A binder for this site must handle a chemically mixed surface. The target, a DUF4268 domain-containing protein from Flavobacteriales (possibly just one of its domains), presents strands and loops where acidic and basic side chains lie among hydrophobic ones. Covering the greasy parts risks burying charges without a partner.

Target sequence: MWLEEFKDWIIVNYPILKEDIRQSPREIAKQSIVIDFENDFEIKRFTVWDDFSCVYESIIIETEKINVLKRQEFKSIEELKVIFDYFYNN

Starting antibody Fv: VH: QVQLQETGGGLVQPGGSMKISCVTSGFDPDVDYTSWVRQSPGKGLEWVAEIRLILGRPTTYYAPSVKGRFTVSRDDSQNMVYLQMNNLRAEDTGIYYCAQYPPGLIAAAYWGQGTTVTVSS VL: DIVLTQTPLTLPVSPGQRATISCRASQSVENLGENILNWYQQKPGQPPKLLVHAGSNLASGVPARFSGSGSGTDFTLTIHPVEPEDFATYYCQQSRELPFTFGGGTKLEIK

Computed backbone of the complex, before any changes:
């Protein structure tokens, strides 16, 4: 439920990402959402699971070097929103 | 349950070419990141190449030891990942595994059984 | 490239004892406080099996007798107590930067 609420929040607040949100098949017990985006410099991915964990990652396109790779746990959807906002804008 | 299977290994002469395959069915959306990892008695485990599907497009990465000689590709209609190996050398001999990452997991959680490539006269 | 050095190369232990396997990286594998260092187990004739990801997180289905620790450049896999099915080769692996690299392996042997 809260994973769907997070997806809806992304669509409202970051509508450009709407077509780049992928969700795990419902047959999989551990549900996840993956959000891809890029700029001219790096390719970025945000992954969140229904166990209250996320990973965010980016690779510099020119060098193929990992710029960001972080695993983080959170306690609420509001915490998750803050984590995503920071990653998207930085 | 995720099932990976490699095929196409065998004997090839130095300077020759070979294409090996990985069936990735039973695994979606987790086919985004697929790596080829090889293993030999003298060198142990070595990451070779990776293909990622990001924003609907494939992006490829290669170890320095194979860059320019190997090409990784995918055919999503057949749930296949391929490794085209050209200008093969004796040091390319080994067991080739395909391995996959769950989304956002930074480690390979799923491995096939491997296919053996032997580069020898 | 980040070079991973495992010690010892061979570790004889008896079932019930503690096994400690070291992995040292030539440069830090940390990104934003996350240690991007994984551990795999491999038995003869089988592919590697993921045990620990990101320094200390046990993979699904891995018994609690396995633990990963360390940070930056120095990492440890601990098995306590060692069970008969744990005799295998163990590899560390970094995913901090391309090319990803593996340690040379540590063979855990019955004493």
């Amino acid at each position: 439920m809260w994973l769907e609420e997070f997806k809806d929040w992304i669509i409202v607040n970051y509508p450009i990402l709407k077509e780049d949100i992928r969700q795990s098949p419902r047959e999989i017990a551990k549900q996840s959402i993956v959000i891809d985006f890029e700029n001219d410099f790096e390719i970025k991915r945000f992954t969140v699971w229904d166990d209250f964990s996320c990973v965010y990652e980016s690779i510099i396109i020119e060098t193929e070097k990992i710029n960001v790779l972080k695993r983080q746990e959170f306690k609420s959807i509001e915490e998750l929103k803050v984590i995503f906002d920071y990653f998207y804008n930085n | 349950q995720v099932q990976l299977q490699e095929t196409g290994g065998g004997l090839v002469q130095p300077g020759g070419s070979m294409k090996i395959s990985c069936v990735t069915s039973g695994f979606d959306p987790d086919v985004d990141y697929t790596s080829w990892v090889r293993q030999s008695p003298g060198k142990g485990l070595e990451w070779v190449a990776e293909i990622r599907l990001i924003l609907g497009r494939p992006t490829t990465y290669y170890a320095p030891s194979v860059k320019g000689r190997f090409t990784v590709s995918r055919d999503d209609s057949q749930n296949m990942v391929y490794l085209q190996m050209n200008n093969l050398r004796a040091e390319d001999t080994g067991i080739y595994y395909c391995a996959q990452y769950p989304p956002g997991l930074i480690a390979a959680a799923y491995w096939g059984q491997g296919t053996t490539v032997t580069v020898s006269s | 490239d980040i070079v991973l050095t495992q010690t010892p190369l061979t570790l004889p232990v008896s079932p019930g004892q503690r096994a400690t396997i070291s992995c040292r990286a030539s440069q830090s594998v940390e990104n934003l406080g996350e240690n991007i260092l994984n551990w795999y187990q491999q038995k003869p004739g089988q592919p590697p099996k993921l045990l620990v990801h990101a320094g200390s997180n046990l993979a699904s289905g891995v018994p609690a007798r396995f633990s990963g620790s360390g940070s930056g450049t120095d990492f440890t896999l601990t098995i306590h107590p060692v069970e008969p099915e744990d005799f295998a080769t163990y590899y560390c692996q970094q995913s901090r930067e391309l090319p990803f690299t593996f340690g040379g392996g540590t063979k855990l042997e019955i004493k």

All structures and changes in binding here come from computation, not experiment. Antibody residues are labelled VH or VL and numbered sequentially along each chain. Each mutant is compared with the parent sequence, the best design so far.

## Mutant 1: three conservative swaps

The mutations are VH L55F, VH I106L and VL E34D. VH L55, in CDR-H2, lies against target D20, D36, F37 and E38. VH I106, in CDR-H3, touches target L69, and VL E34, in CDR-L1, touches target K70.

The modelled interface improves, and all three are carried forward. VH F55 and L106 keep their predecessors' contacts, while VL D34 adds a salt bridge to target K70. The shorter acid may place its charge better, but new CDR-H3 contacts with target W49 and R71 could also contribute.

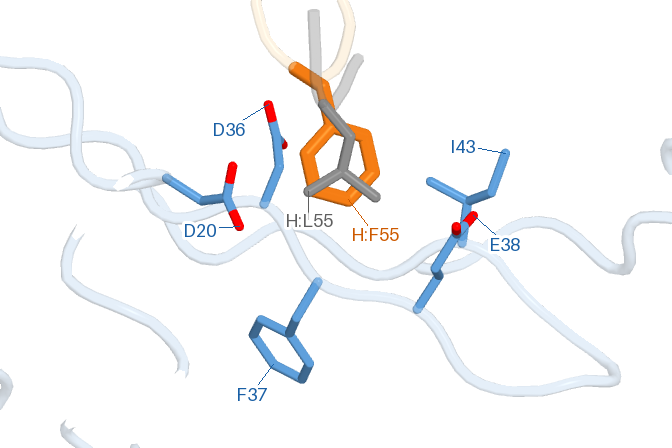
VH L55F beside target D20, D36, F37 and E38, with the old side chain gray, the new one orange and target residues blue. In every panel, a dashed line is a polar contact in that particular model; the discussion ignores those that don't recur across predictions.

## Mutant 2: CDR-H2 and CDR-L1

VH F55L restores the leucine, alongside VL N31S and VL D34Y. VL N31 rests on target V68 and L69 and hydrogen-bonds to the backbone of N67 and L69; VL D34 pairs with target K70.

Predicted affinity falls sharply. The pose shifts, VH L55 loses target D20 and the backbone bond to D36, VL S31 only grazes the target, and VL Y34 finds no stable partner. The lost polar anchors probably matter.

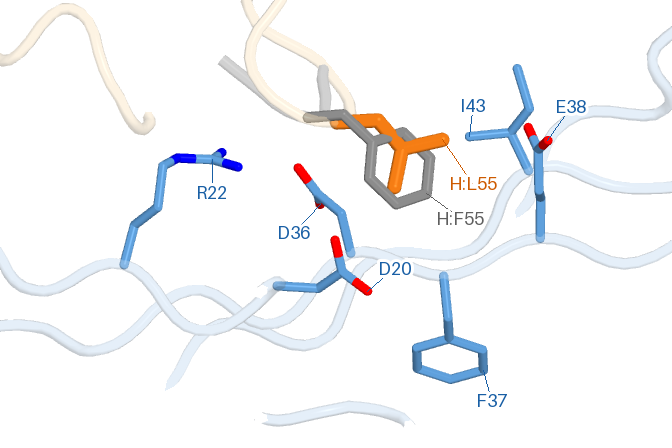
VH F55L with target D20, D36, F37 and E38.

## Mutant 3: methionine and two rings

This mutant combines VH R52M, VH P103Y and VL N31W. VH R52 forms a salt bridge with target E57, VH P103 touches target W49, and VL N31 bonds to the target backbone.

It is far less likely to bind, by the model. No reliable pose emerges, so a lost charge pair and crowding by the rings are only possible explanations.

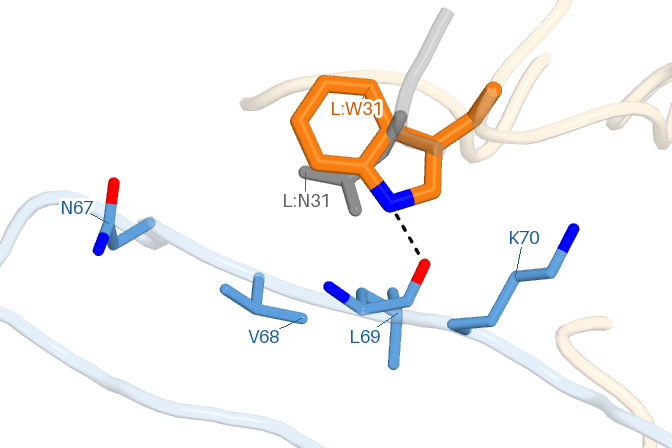
VL N31W near target N67, V68, L69 and K70.

## Mutant 4: threonine, phenylalanine and glycine

VH R52T and VH P103F again alter the partners of target E57 and W49. VL L32G removes a side chain lying against target K70.

The modelled interaction gets much weaker, and the antibody cannot be placed with confidence. As in mutant 3, the VH arginine and proline go together, so their effects cannot be separated.

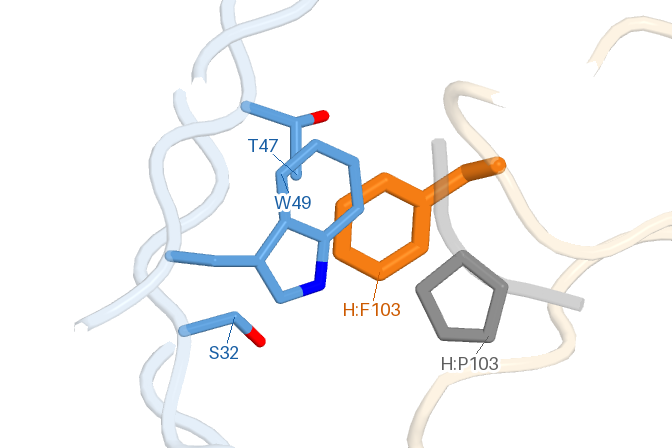
VH P103F laid onto the parent's pose, near target S32, T47 and W49.

## Mutant 5: a CDR-H3 glycine

VH G104S changes a residue whose backbone hydrogen-bonds to target R71.

Predicted affinity rises, and the serine joins the parent sequence. It keeps that bond and takes over the contact with target W49 from VH P103. This isolated gain suggests that a small side chain fills space beside the indole ring.

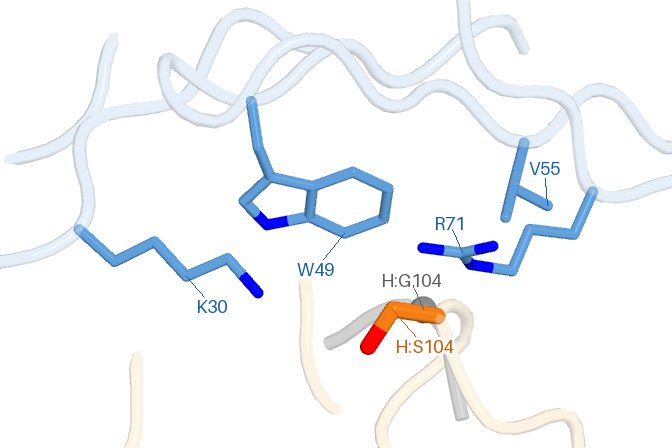
VH G104S among target K30, W49, V55 and R71.

## Mutant 6: moving acidic groups

The mutations are VH G56D, VL D34Q and VL E97Y. VH G56 skims target R22, VL D34 pairs with target K70, and VL E97, in CDR-L3, brushes target K65 and I66.

This mutant is predicted to bind far worse. None of the new side chains makes a firm contact. Neutral glutamine cannot preserve the salt bridge to target K70, a likely part of the cost.

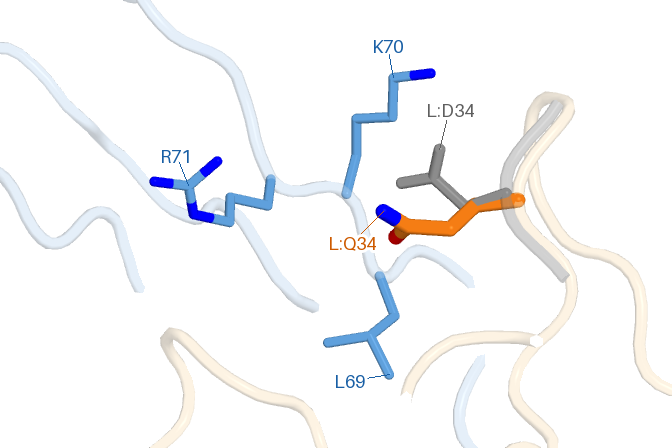
VL D34Q beside target L69, K70 and R71.

## Mutant 7: two aliphatic residues

VH I54T replaces a residue resting on target D36 and I43, and VL L98M one resting on target I66.

Predicted affinity is essentially unchanged, so the parent sequence stays. Both replacements touch the target only lightly, suggesting that the original packing contributes modestly.

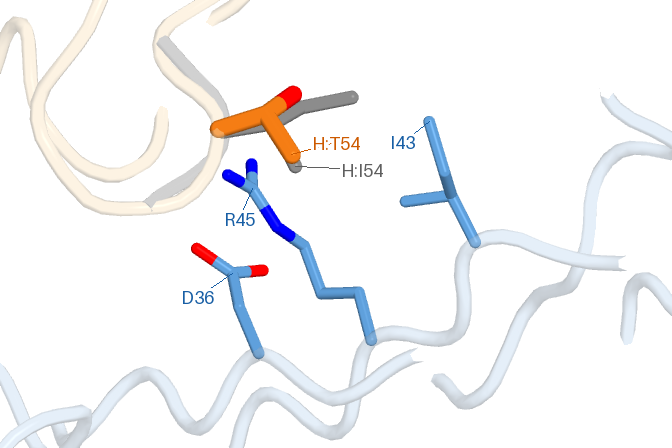
VH I54T near target D36, I43 and R45.

## Mutant 8: isomers and an alanine

VH L106I and VL L32I alter residues touching target L69 and K70, respectively. VL S95A changes one on the fringe of target I66 and L69.

The modelled interface deteriorates. Yet the contacts persist, and VL I32 even adds target V68, so they do not explain the result.

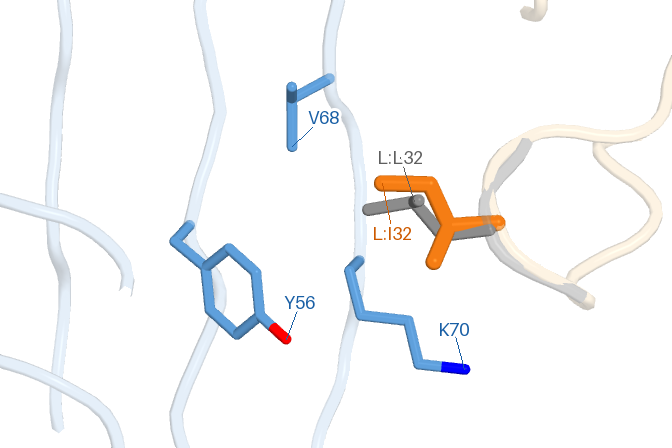
VL L32I with target Y56, V68 and K70.

## Mutant 9: two shorter side chains

VH L106A trims a residue touching target L69. VL E97D shortens an acid that only brushes target K65 and I66.

The modelled interaction gets stronger, and both mutations are kept. VL D97 lies against target K65, forms a salt bridge with it and hydrogen-bonds to the backbone of target I66. These gains plausibly outweigh the loosened contact at VH A106 and the lost bond from VH S104 to target R71.

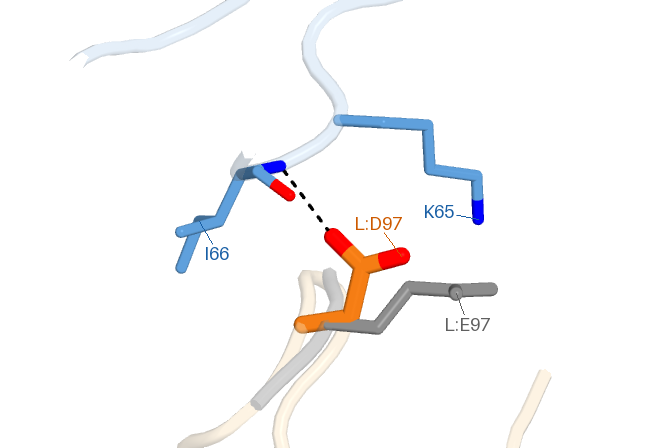
VL E97D beside target K65 and I66.

## Mutant 10: CDR-H2, CDR-H3 and CDR-L3

Here VH F55N joins VH P103Y and VL L98I. VH F55 covers target D20 and D36 through E38, VH P103 touches target W49, and VL L98 touches target I66 and bonds to the backbone at K65.

Predicted affinity drops steeply. VH N55 hydrogen-bonds to target D20 but gives up F37 and E38, and the CDR-L3 contacts loosen. VH Y103 gains broad packing and a bond to target E57, apparently too little to compensate.

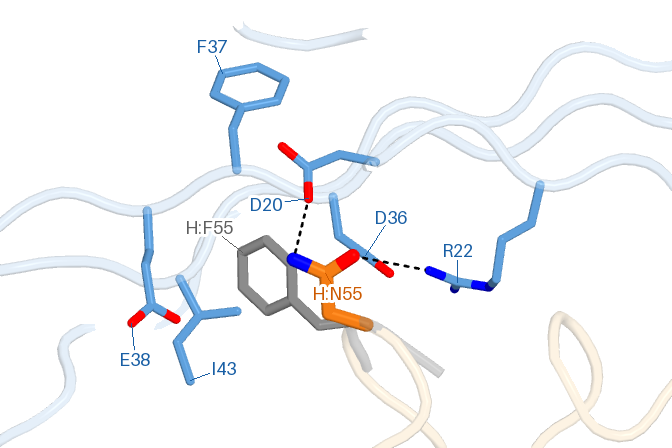
VH F55N with target D20, D36, F37 and E38.

## Mutant 11: an added methyl

VL S95T enlarges a residue at the margin of target I66 and L69.

The model sees no real difference, and the mutation is left behind. Threonine remains peripheral. VL D97 loses its salt bridge to target K65, hinting that this pair is not essential.

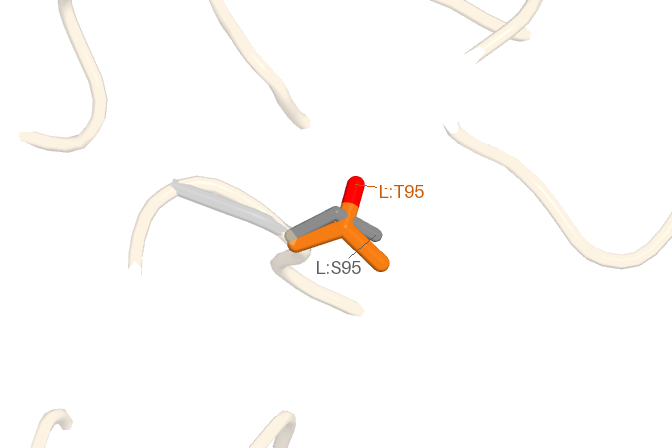
VL S95T, with no target residue close enough to be drawn.

## Mutant 12: a CDR-H1 ring

VH F27G removes a ring that only skims target I28.

Predicted binding holds steady, and the parent sequence stands. Neighbouring VH D28 now touches target I28. The ring seems to offer the interface little.

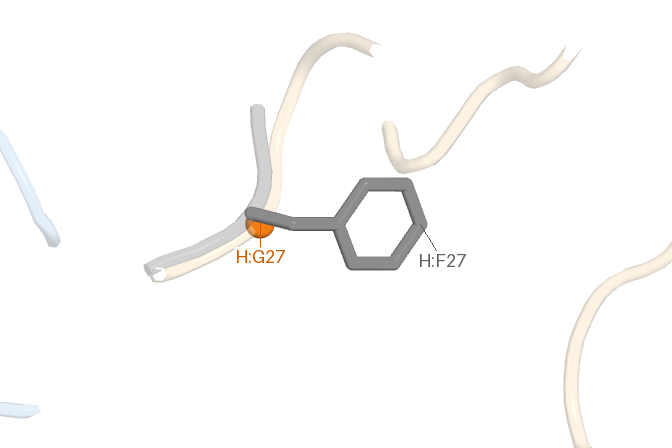
VH F27G, with no target residue near enough to show.

## Mutant 13: changing side-chain lengths

VH F55A strips the ring from the patch around target F37, VH S104R replaces the serine beside target W49, and VL D34E lengthens the partner of target K70.

The mutant is less likely to bind, by the model. VH A55 keeps only its backbone bond, and VL E34 turns to target R71. VH R104 pairs with target D51 but sits near K30 and R71, whose positive charges probably repel it.

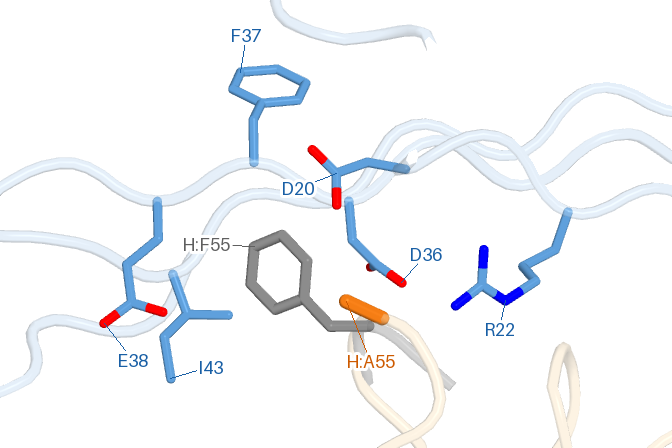
VH F55A near target D20, D36, F37 and E38.

## Mutant 14: proline to tryptophan

VH P103W alone replaces the proline beside target W49.

The modelled interaction weakens. The tryptophan leaves target W49, hydrogen-bonds to E57 and touches L69, while VL F100 loses target I66. Every aromatic tried here accompanies a decline, suggesting that this loop needs proline's compactness or rigidity.

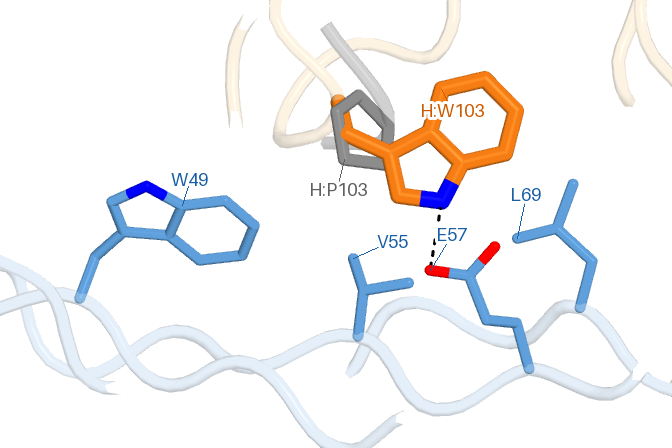
VH P103W among target W49, V55, E57 and L69.

## Mutant 15: CDR-H1, CDR-L1 and CDR-L3

The mutations are VH D30T, VL I36L and VL F100Y. VH D30 forms a salt bridge with target R22 and a backbone bond with R45. VL I36 touches target L69, and VL F100 touches target I66.

This mutant is predicted to bind better and becomes the parent sequence. VH T30 keeps the backbone bond and trades the salt bridge for packing against target V34. VL L36 retains its contact, while VL Y100 loosens. Threonine's methyl may suit the valine, though no mutant tests it alone.

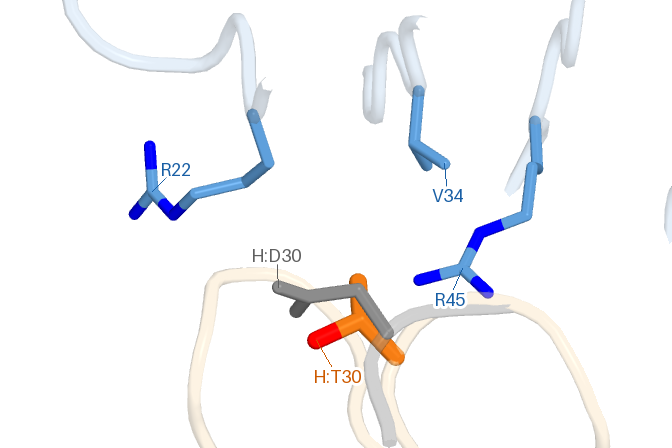
VH D30T with target R22, V34 and R45.

## Mutant 16: three smaller residues

VH F55G removes the ring over target F37. VL N31S and VL L32N change residues that together cover target V68, L69 and K70.

The modelled interface deteriorates badly. Each position still hydrogen-bonds to the target, but VH G55 loses all packing and neither VL residue covers target V68. Hydrogen bonds alone seem insufficient.

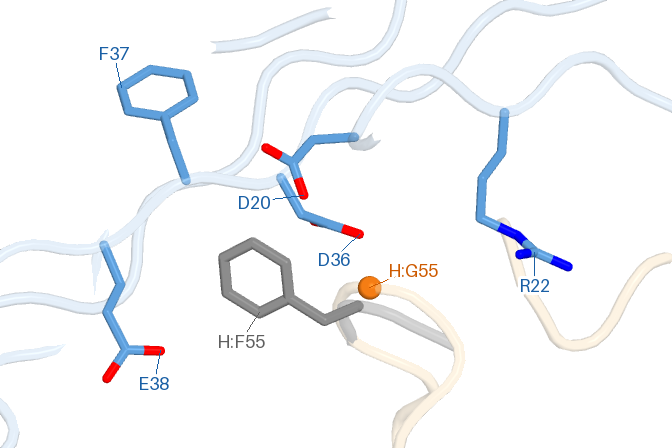
VH F55G beside target D20, D36, F37 and E38.

## Mutant 17: isoleucine, asparagine and lysine

VH F55I and VL D34N alter the partners of the target F37 patch and K70. VL R96K replaces an arginine bonded to the backbone of target I66.

Predicted affinity is much lower. VH I55 holds only target D36, VL N34 has no salt bridge, and VL K96 loses the hydrogen bond. Similar chemistry appears not to replace the original shape or charge.

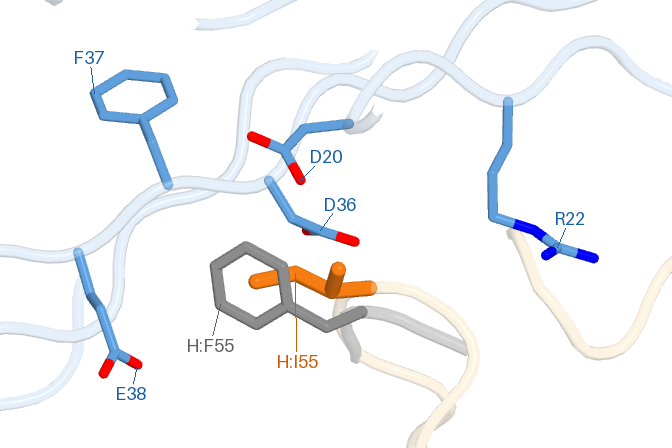
VH F55I with target D20, D36, F37 and E38.

## Mutant 18: two charges and a leucine

The mutations are VL L32D, L36R and S95L. VL L32 covers target V68 and K70, VL L36 touches target L69, and VL S95 grazes target I66 and L69.

The mutant is predicted to bind far worse. VL D32 keeps only its backbone bond, forming no salt bridge with target K70. VL R36 still touches target L69, but VL N31 loses its packing. Charges probably suit this hydrophobic stretch poorly.

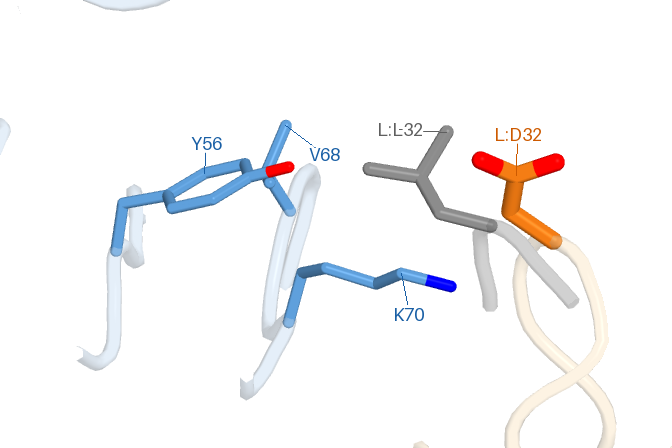
VL L32D near target Y56, V68 and K70.

## What the predictions favor

The best design is mutant 15, predicted to bind far better than the starting antibody. It carries VH D30T, L55F, G104S and I106A, with VL E34D, I36L, E97D and F100Y.

Final sequence: VH: QVQLQETGGGLVQPGGSMKISCVTSGFDPTVDYTSWVRQSPGKGLEWVAEIRLIFGRPTTYYAPSVKGRFTVSRDDSQNMVYLQMNNLRAEDTGIYYCAQYPPSLAAAAYWGQGTTVTVSS VL: DIVLTQTPLTLPVSPGQRATISCRASQSVENLGDNLLNWYQQKPGQPPKLLVHAGSNLASGVPARFSGSGSGTDFTLTIHPVEPEDFATYYCQQSRDLPYTFGGGTKLEIK

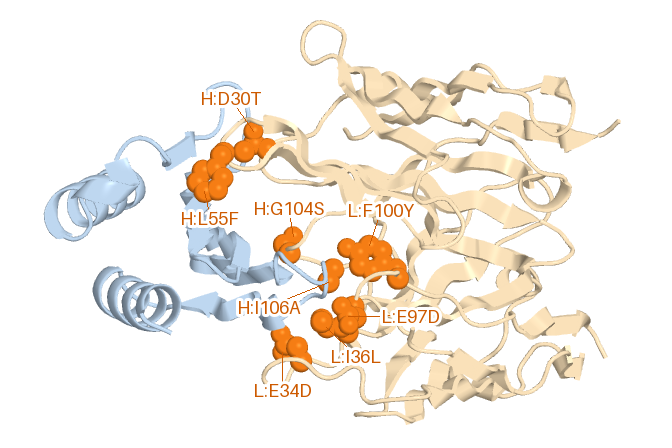
The final complex, with the target pale blue, the antibody pale orange and the changed side chains as orange spheres.

On VH, the predictions favor a broad ring at F55 over target D20 and D36 through E38, threonine at position 30 beside target V34, and compact P103 and S104 near target W49. VH Y33 and R52 supply polar partners for target E57.

On VL, they favor short acids, D34 and D97, beside target K70 and K65. VL N31 and R96 bond to the target backbone, while leucines at VL 32 and 36 cover target V68 and L69. Because most mutations came in groups, only the preferences at VH 103 and 104 rest on isolated changes.

The model argues against shrinking VH F55, placing aromatics at VH 103 or arginine at VH 104, neutralizing VL D34, and putting charges in place of the CDR-L1 leucines.